Target, an acyl carrier protein from Actinomycetes: MWDAQFEDILRGFLPFIEPDEELGADASLRDLGLDSLGTVELLALLEGTYGVRFVDDALTMETFATPATLWKTLTQMT
Starting binder, a 114-residue nanobody: QVQLQESGGGLVQAGGSLRLSCAASGSVNSRSRMGWYRQAPGKQREFVAISTSSVNYEAGSVKGRFTISRDNAKNTVYLQMNSLEPEDTAVYYCNVLARGGRYWGQGTQVTVSA

This is the structural model for those sequences.
Amino acid sequence: MWDAQFEDILRGFLPFIEPDEELGADASLRDLGLDSLGTVELLALLEGTYGVRFVDDALTMETFATPATLWKTLTQMT
Amino acid sequence: QVQLQESGGGLVQAGGSLRLSCAASGSVNSRSRMGWYRQAPGKQREFVAISTSSVNYEAGSVKGRFTISRDNAKNTVYLQMNSLEPEDTAVYYCNVLARGGRYWGQGTQVTVSA
Repeated sequence: MWDAQFEDILRGFLPFIEPDEELGADASLRDLGLDSLGTVELLALLEGTYGVRFVDDALTMETFATPATLWKTLTQMT
Repeated sequence: QVQLQESGGGLVQAGGSLRLSCAASGSVNSRSRMGWYRQAPGKQREFVAISTSSVNYEAGSVKGRFTISRDNAKNTVYLQMNSLEPEDTAVYYCNVLARGGRYWGQGTQVTVSA
């Protein structure tokens, strides 16, 4: 489970999710429209918002695969 | 489909200010991520700022000088550029993530003279 700010931020980078659609923990972020440019933007926004820095070990394909994996990685650095 | 119209560019002396506007129409809403990129001649396109429904972020190279804001009633994003330097000279592009994917504006020229 992630906080409301994380979900609000993340939804802004998912153009294919409907406004009332539930954001599932195992949903594919790529299938919901997160692209490579969006990933870079999302990374920068999360670093600034949560006061963290994603290091090379955190920057894997798995990290940005789903909301759950992204949230897990984010909270491990905070 | 989304249409973007940028405005507010121009020629300004160093130390001056400009405010860019980008009005979006079509399939945009208050959660659509809206932002600004810039590209100087011979250089790669550079991230400048983004706005989501709850959080704004300006790139470190412009932090403290540029401020992004948005008016959701008008689906418009603004970039307030203060303390402009010649290095800020570039074409500034509005960029929106909305239904159907990523959309780019035509660009507006900002030229900062010494």

Acyl carrier proteins carry growing acyl chains between the enzymes that build them. Nobody has measured binding here: the structures and the effects described below all come out of a structure prediction model. Numbering runs sequentially along each chain shown, not by an antibody scheme.

The site on the target combines two helical stretches with nearby loops. D8, I9, G12 and F13 lie on one stretch, and L37, G38, E41, A44 and L45 on the other; P15, F16, I17, E18, P19 and D35 are in loops. It is a greasy surface edged with acids. In the starting model, the binder's R33 (CDR1) and R102 (CDR3) both form salt bridges with E41, and R102 also pairs with D35. R99 (CDR3) pairs with E18. I50 and V55 (CDR2) and L97 (CDR3) cover the apolar patch, while framework residues Y37 and W104 rest against L37. This starting binder is the first template.

## T52L with N95D

With T52L and N95D installed, the binder is predicted to prove far superior, and it becomes the template. T52, in CDR2, makes only slight contact with the target's F13 and L45; L52 packs against I9, G12, F13 and L45. An apolar side chain plausibly suits this greasy patch better than a polar one. In CDR3, D95 puts a negative charge near the target's E41, which looks unhelpful on its own, but the pair cannot be separated.

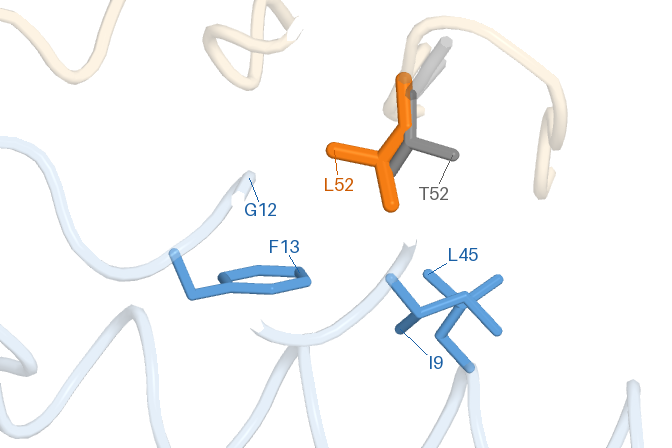
Close-up of T52L, with the old side chain in gray, the new one in orange and the target's I9, G12, F13 and L45 in blue. Dashes in these pictures mark polar contacts in a single prediction; the discussion ignores those that don't recur across predictions.

## R31S with R102K

R31S, R102K and predicted binding to the target: the direction is steeply downward, and the template stays. In the template, R31 (CDR1) sits near the target's R11, an unfavorable pairing of like charges, while R102 (CDR3) bridges D35 and E41 and packs on L37. The model cannot place the new binder reliably, so its contacts cannot be read. Lysine keeps the positive charge of R102, which suggests that charge alone may not be enough there.

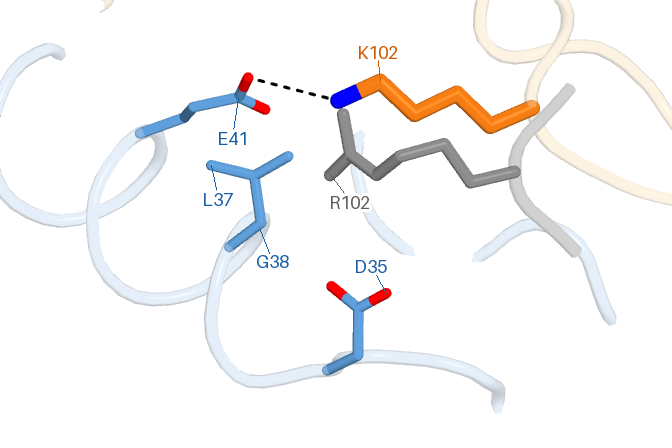
Close-up of R102K beside the target's D35, L37, G38 and E41.

## G100S with R102L

The binder is altered by G100S and R102L, both in CDR3, and its modelled grip on the target is greatly loosened. The template is unchanged. G100 only grazes the target's F16, whereas R102 holds D35 and E41. Leucine could still meet L37 but cannot answer two acids, a likely part of the loss. Again the model gives no dependable placement, and the share owed to G100S is unknown.

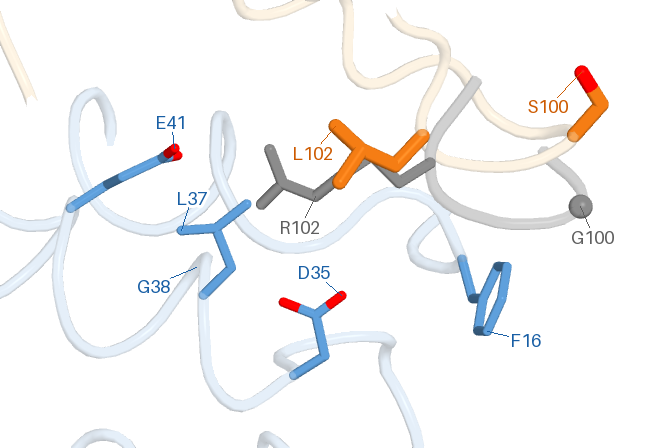
Close-up of R102L and G100S with the target's F16, D35, L37, G38 and E41.

## Y57R

It is Y57R that is being evaluated, and the resulting binder is predicted to be about as tight as the template, which is kept. Y57 lies in CDR2 and packs on the target's A44 and L45. R57 packs on the same two residues. The long aliphatic part of arginine can probably stand in for the tyrosine ring here, so the swap changes little.

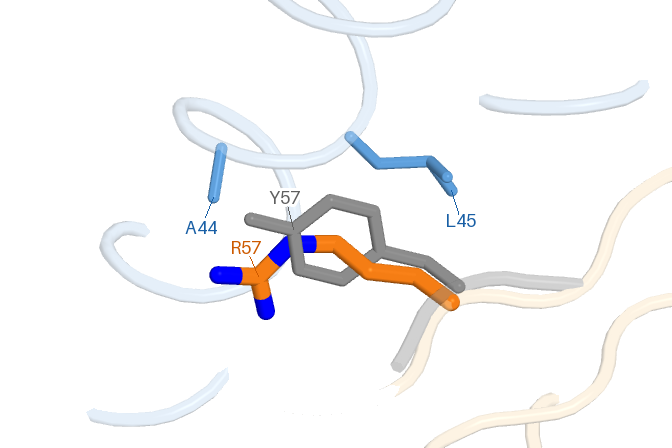
Close-up of Y57R against the target's A44 and L45.

## R31G with Y57F

The variant with R31G and Y57F has been scored against the template, and its predicted binding is judged better. It becomes the new template. G31 removes the positive charge that sat near the target's R11 and now only brushes G12; relief of that repulsion may contribute. F57 keeps the packing of Y57 on A44 and L45 without the hydroxyl. The two substitutions arrive together, so neither can claim the gain.

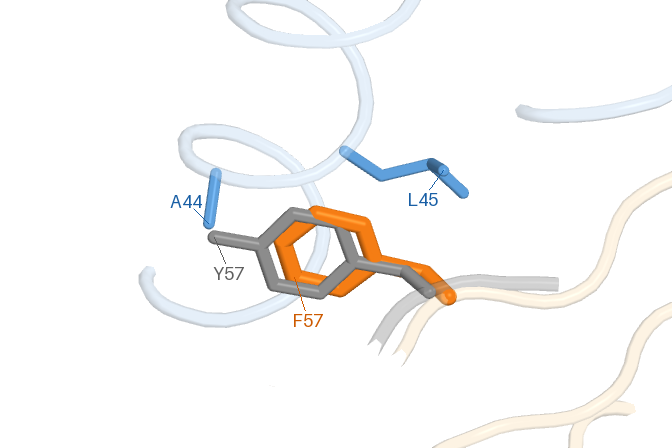
Close-up of Y57F with the target's A44 and L45.

## F57R

With F57R installed, the binder is expected to prove roughly equivalent, and the template stays. This tests arginine at position 57 again, now with G31 in place. R57 packs on the target's A44 and L45, just as F57 does. Position 57 seems to need a side chain that can cover these two apolar residues, and both an aromatic ring and arginine's aliphatic stretch appear to manage it.

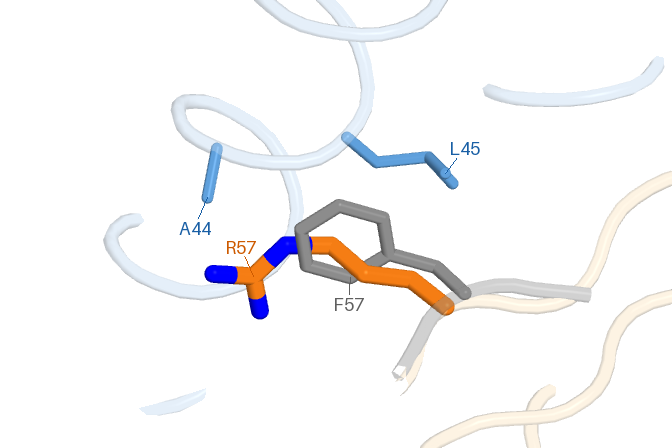
Close-up of F57R with the target's A44 and L45.

## A98L with R99V

A98L, R99V and predicted binding to the target: the direction is downward, by a large margin, so the template is retained. Both residues are in CDR3. R99 forms a salt bridge with the target's E18; V99 packs on P15 and F16 instead, trading charge for grease. L98 makes no more than slight contact with P15. Elsewhere, R33 loses a backbone-to-backbone H-bond with G12, and Y37 no longer packs on L37. Leaving E18 unpaired is a plausible cost, though A98L may share the blame.

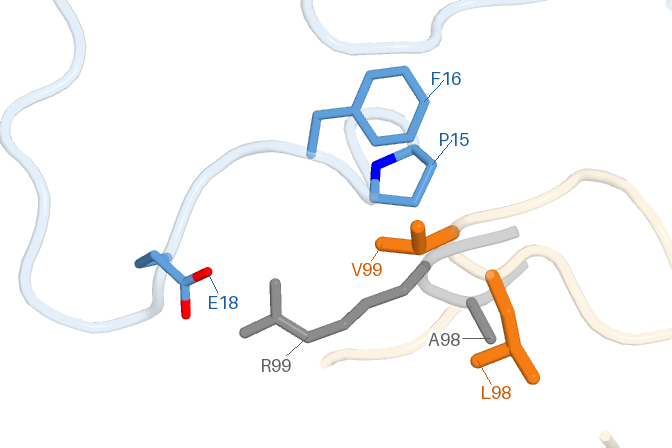
Close-up of R99V and A98L near the target's P15, F16 and E18.

## S53G with D95N

The binder is altered by S53G and D95N, and its grip on the target is predicted to be much loosened. The template holds. S53 (CDR2) H-bonds to the target's D8, and G53, having no side chain, makes no steady contact. N95 (CDR3) removes the negative charge near E41 yet touches that residue only lightly. F57 also stops packing on L45. The missing H-bond is a reasonable suspect, but the pair leaves the cause open.

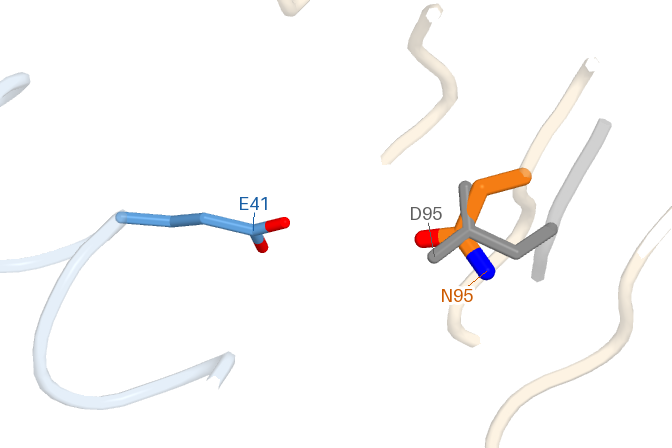
Close-up of D95N beside the target's E41.

## S53R with R102L

It is S53R and R102L that are being evaluated together, and the resulting binder is computed to be far looser than the template, which remains. S53 gives up its small H-bonding side chain near the target's D8 for a long, positive one. R102 gives up the charge that pairs with D35 and E41. No trustworthy pose emerges, so any new contact of R53 is unknown. Losing the arginine that faces two acids is again a likely contributor.

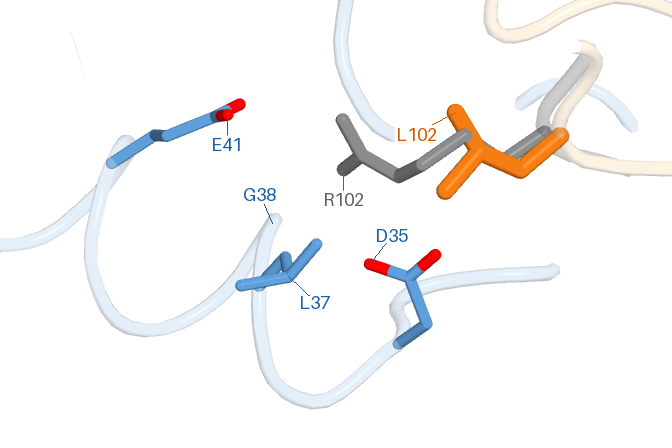
Close-up of R102L, laid onto the earlier design's pose, with the target's D35, L37, G38 and E41.

## V55E with R99Y

The variant with V55E and R99Y has been scored against the template, and its predicted binding is judged worse. The template stays. In CDR2, E55 still packs on the target's I9 and L45 and adds an H-bond to Q5, but it sets a charge in an apolar setting. In CDR3, Y99 loses the salt bridge of R99 with E18 and makes only light contact with P15 and E18. Either change could hurt, and the design does not say which does.

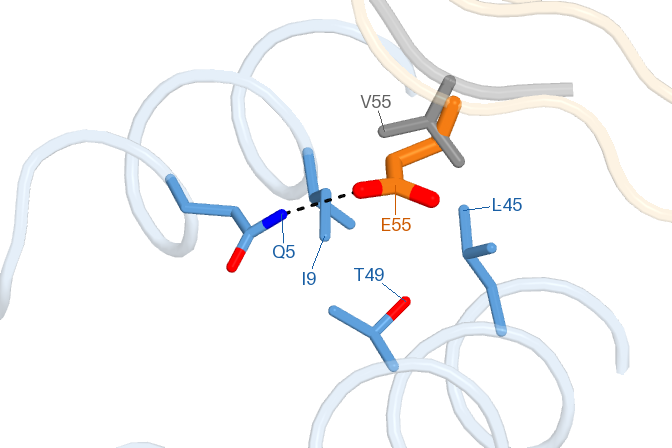
Close-up of V55E with the target's Q5, I9, L45 and T49.

## L97W

With L97W installed, the binder is predicted to prove far inferior, and the template is kept. L97, in CDR3, packs on the target's F13 and P15. Tryptophan is apolar too, so greasiness is not what is lost; its much greater bulk is the likelier problem. The model finds no reliable placement for this binder, so the new contacts cannot be described.

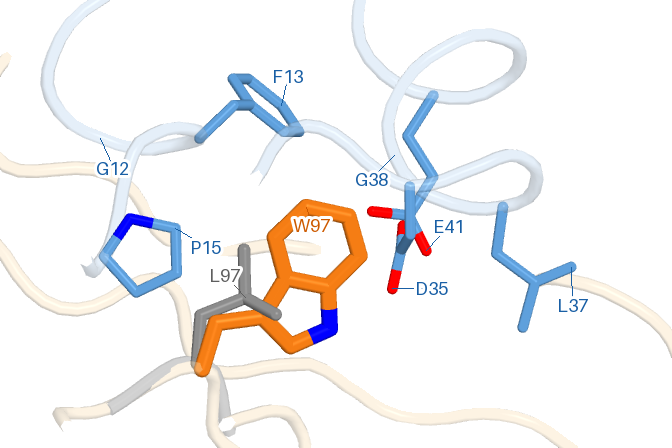
Close-up of L97W, laid onto the earlier design's pose, with the target's G12, F13, P15, D35, L37, G38 and E41.

## S32D with G101I

S32D, G101I and predicted binding to the target: the direction is sharply downward, and the template does not change. S32 (CDR1) grazes the target's G12 and G101 (CDR3) grazes F16; neither replacement keeps a steady contact. The damage appears elsewhere: R33 loses its backbone H-bond with G12, Y37 leaves L37, and L52 leaves L45. Replacing glycine with bulky isoleucine may disturb the loop, but this pair cannot settle it.

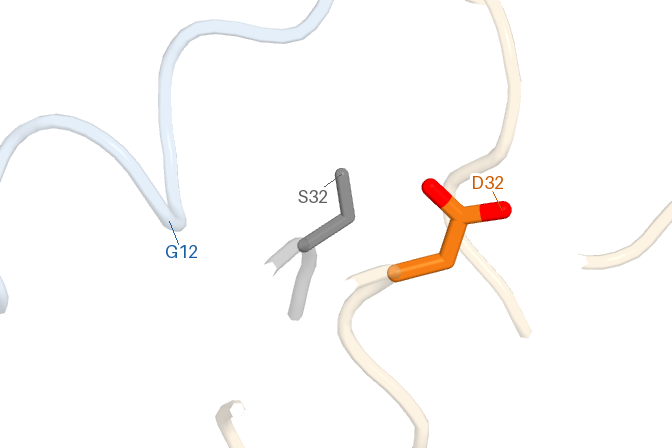
Close-up of S32D near the target's G12.

## V55Y with A98I

The binder is altered by V55Y and A98I, and its modelled grip on the target is much loosened. The template is retained. Y55 (CDR2) reaches more of the target than V55, packing on Q5 and T49 as well as I9 and L45. I98 (CDR3) only skims P15. Meanwhile I50 trades F13 for L45, F57 leaves L45, and R33 loses its backbone H-bond with G12. The larger side chains may force these shifts, so extra contact at one position need not help the whole.

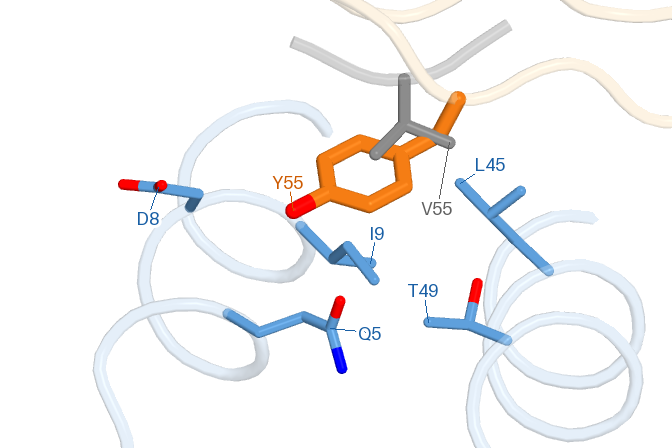
Close-up of V55Y with the target's Q5, D8, I9, L45 and T49.

## L52I

It is L52I that is being evaluated, and the resulting binder is predicted to be looser than the template, which stays. In CDR2, I52 keeps L52's packing on the target's G12, F13 and L45 but loses I9. Nearby, I50 trades F13 for L45, and L97 leaves P15. The two side chains are equally greasy, so the difference probably lies in shape.

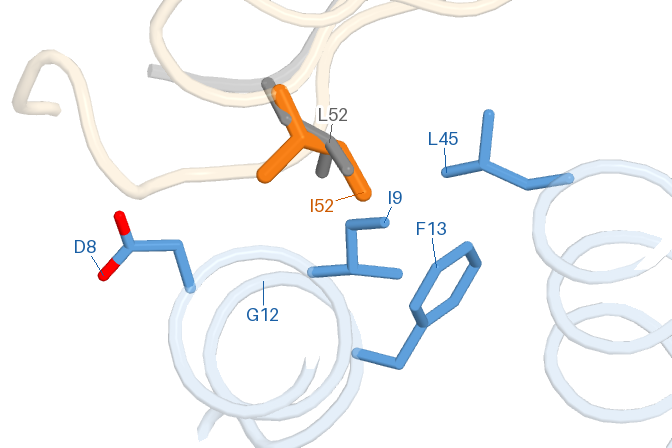
Close-up of L52I with the target's D8, I9, G12, F13 and L45.

## L97V

The L97V variant has been scored against the template, and its predicted binding is judged worse. The template is unchanged. V97 still packs on the target's F13 and P15, as L97 does, but I50 moves its packing from F13 to L45. Valine is smaller and probably fills this part of the interface less well.

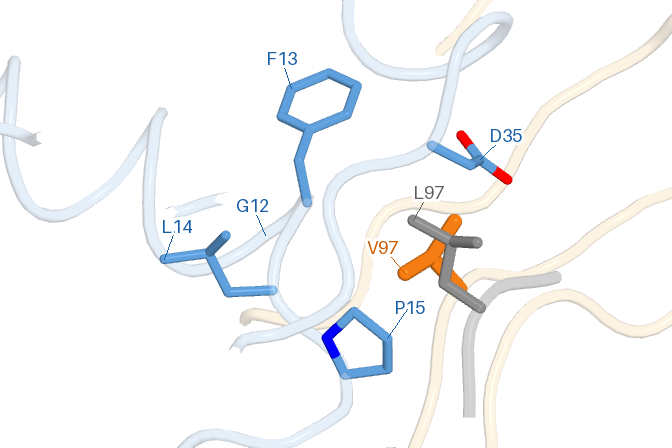
Close-up of L97V with the target's G12, F13, L14, P15 and D35.

## G31R with S32D

With G31R and S32D installed, the binder is expected to prove inferior, and the template is kept. Both residues are in CDR1. R31 makes only weak contact with the target's D8, and D32 finds no steady partner. R33 loses its backbone H-bond with G12, I50 its packing on E41, and L52 its packing on L45. The new charges seem to earn little in return, though their separate effects are unknown.

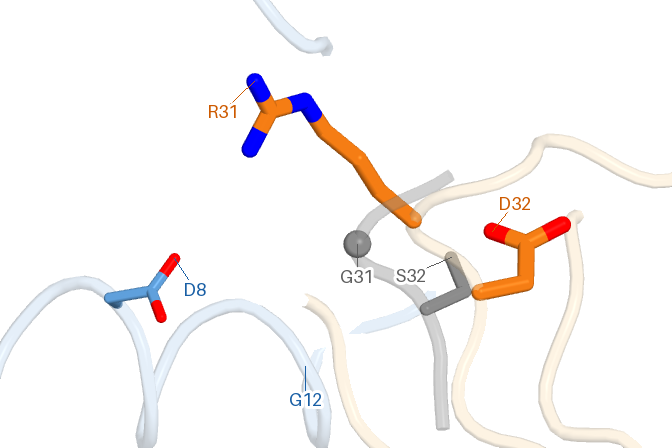
Close-up of G31R and S32D with the target's D8 and G12.

## I50L

I50L and predicted binding to the target: the direction is upward, and this binder becomes the template. I50 lies in CDR2 and packs on the target's F13 and E41; L50 packs on the same two residues. The listed contacts do not explain the gain. A subtler fit of the differently branched side chain is possible, but that is only a guess.

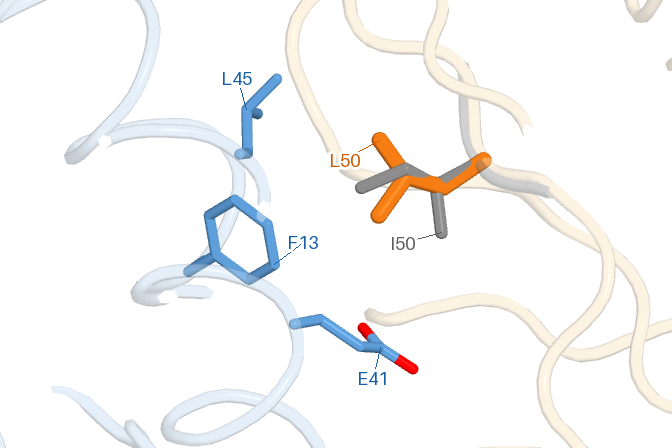
Close-up of I50L with the target's F13, E41 and L45.

## L97M with R102P

The binder is altered by L97M and R102P, both in CDR3, and its grip on the target is predicted to be greatly loosened. The template stays. L97 packs on F13 and P15, and R102 pairs with D35 and E41. Proline cannot supply that positive charge, a likely part of the loss. The model offers no dependable pose, and the effect of methionine cannot be isolated.

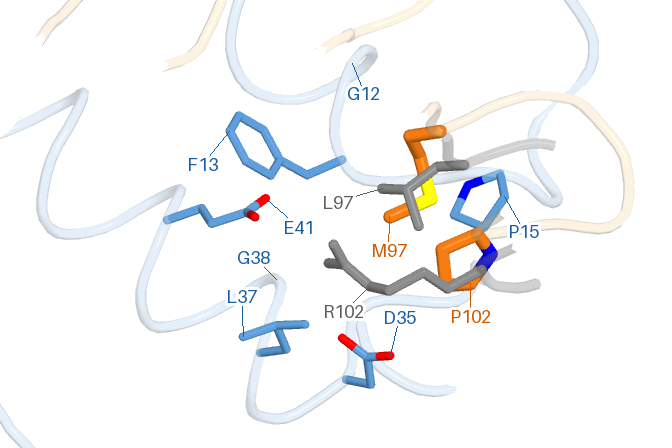
Close-up of L97M and R102P with the target's G12, F13, P15, D35, L37, G38 and E41.

## L50F with L97F

It is L50F and L97F that are being evaluated, and the resulting binder is computed to be far looser than the template, which is kept. F50 holds L50's packing on the target's F13 and E41 and adds L45; F97 keeps F13 and P15. These contacts do not explain the drop. Two bulky rings may fit poorly side by side with their neighbors, but the model does not show that directly.

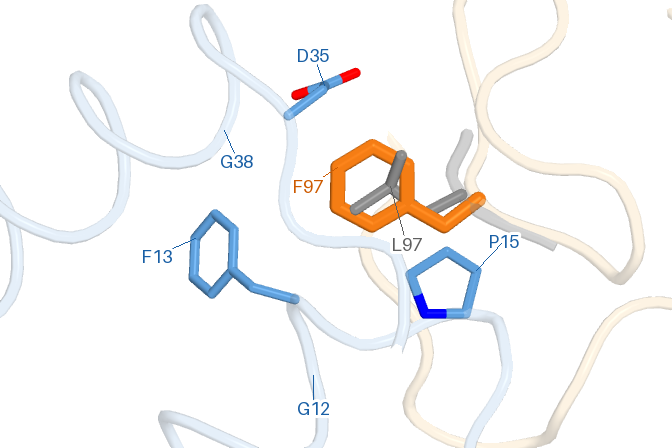
Close-up of L97F with the target's G12, F13, P15, D35 and G38.

## What this target wants from a binder

The best design overall is the template carrying I50L, which is predicted to bind far better than the start. It differs from the start by R31G, I50L, T52L, Y57F and N95D.

Final binder: QVQLQESGGGLVQAGGSLRLSCAASGSVNSGSRMGWYRQAPGKQREFVALSLSSVNFEAGSVKGRFTISRDNAKNTVYLQMNSLEPEDTAVYYCDVLARGGRYWGQGTQVTVSA

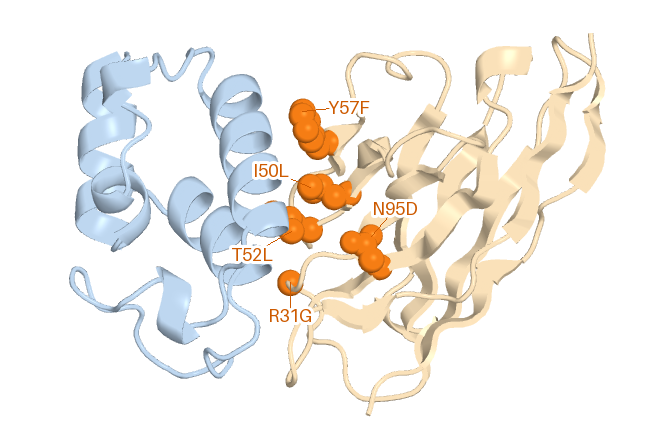
The whole final complex, with the target in pale blue, the binder in pale orange and the side chains that differ from the start as orange spheres.

The predictions favor a greasy center held by well-placed charges. Leucine is the best side chain tried at 50, 52 and 97, where it covers the patch around F13. At 52 and 97, even isoleucine and valine respectively cost something, and tryptophan at 97 costs a great deal. V55 is best left alone, since glutamate and tyrosine both appear in weaker designs, each with a partner. Position 57 is forgiving: tyrosine, phenylalanine and arginine all cover A44 and L45.

The target's acids call for arginine. R102 faces D35 and E41, and every design that replaces it falls far behind, lysine included, though always alongside a second substitution. R99 opposite E18 also looks worth keeping, with the same caution. R33 reaches E41 and was never varied.

Near the target's R11, glycine at 31 seems preferable to arginine, though that too rests on paired changes. S53, close to D8, is safest kept, as is S32. D95 remains a puzzle: it sits near E41 with the same charge, yet it belongs to the best design. Above all, the predictions advise against adding bulk in CDR3 or giving up its arginines for the sake of more apolar contact.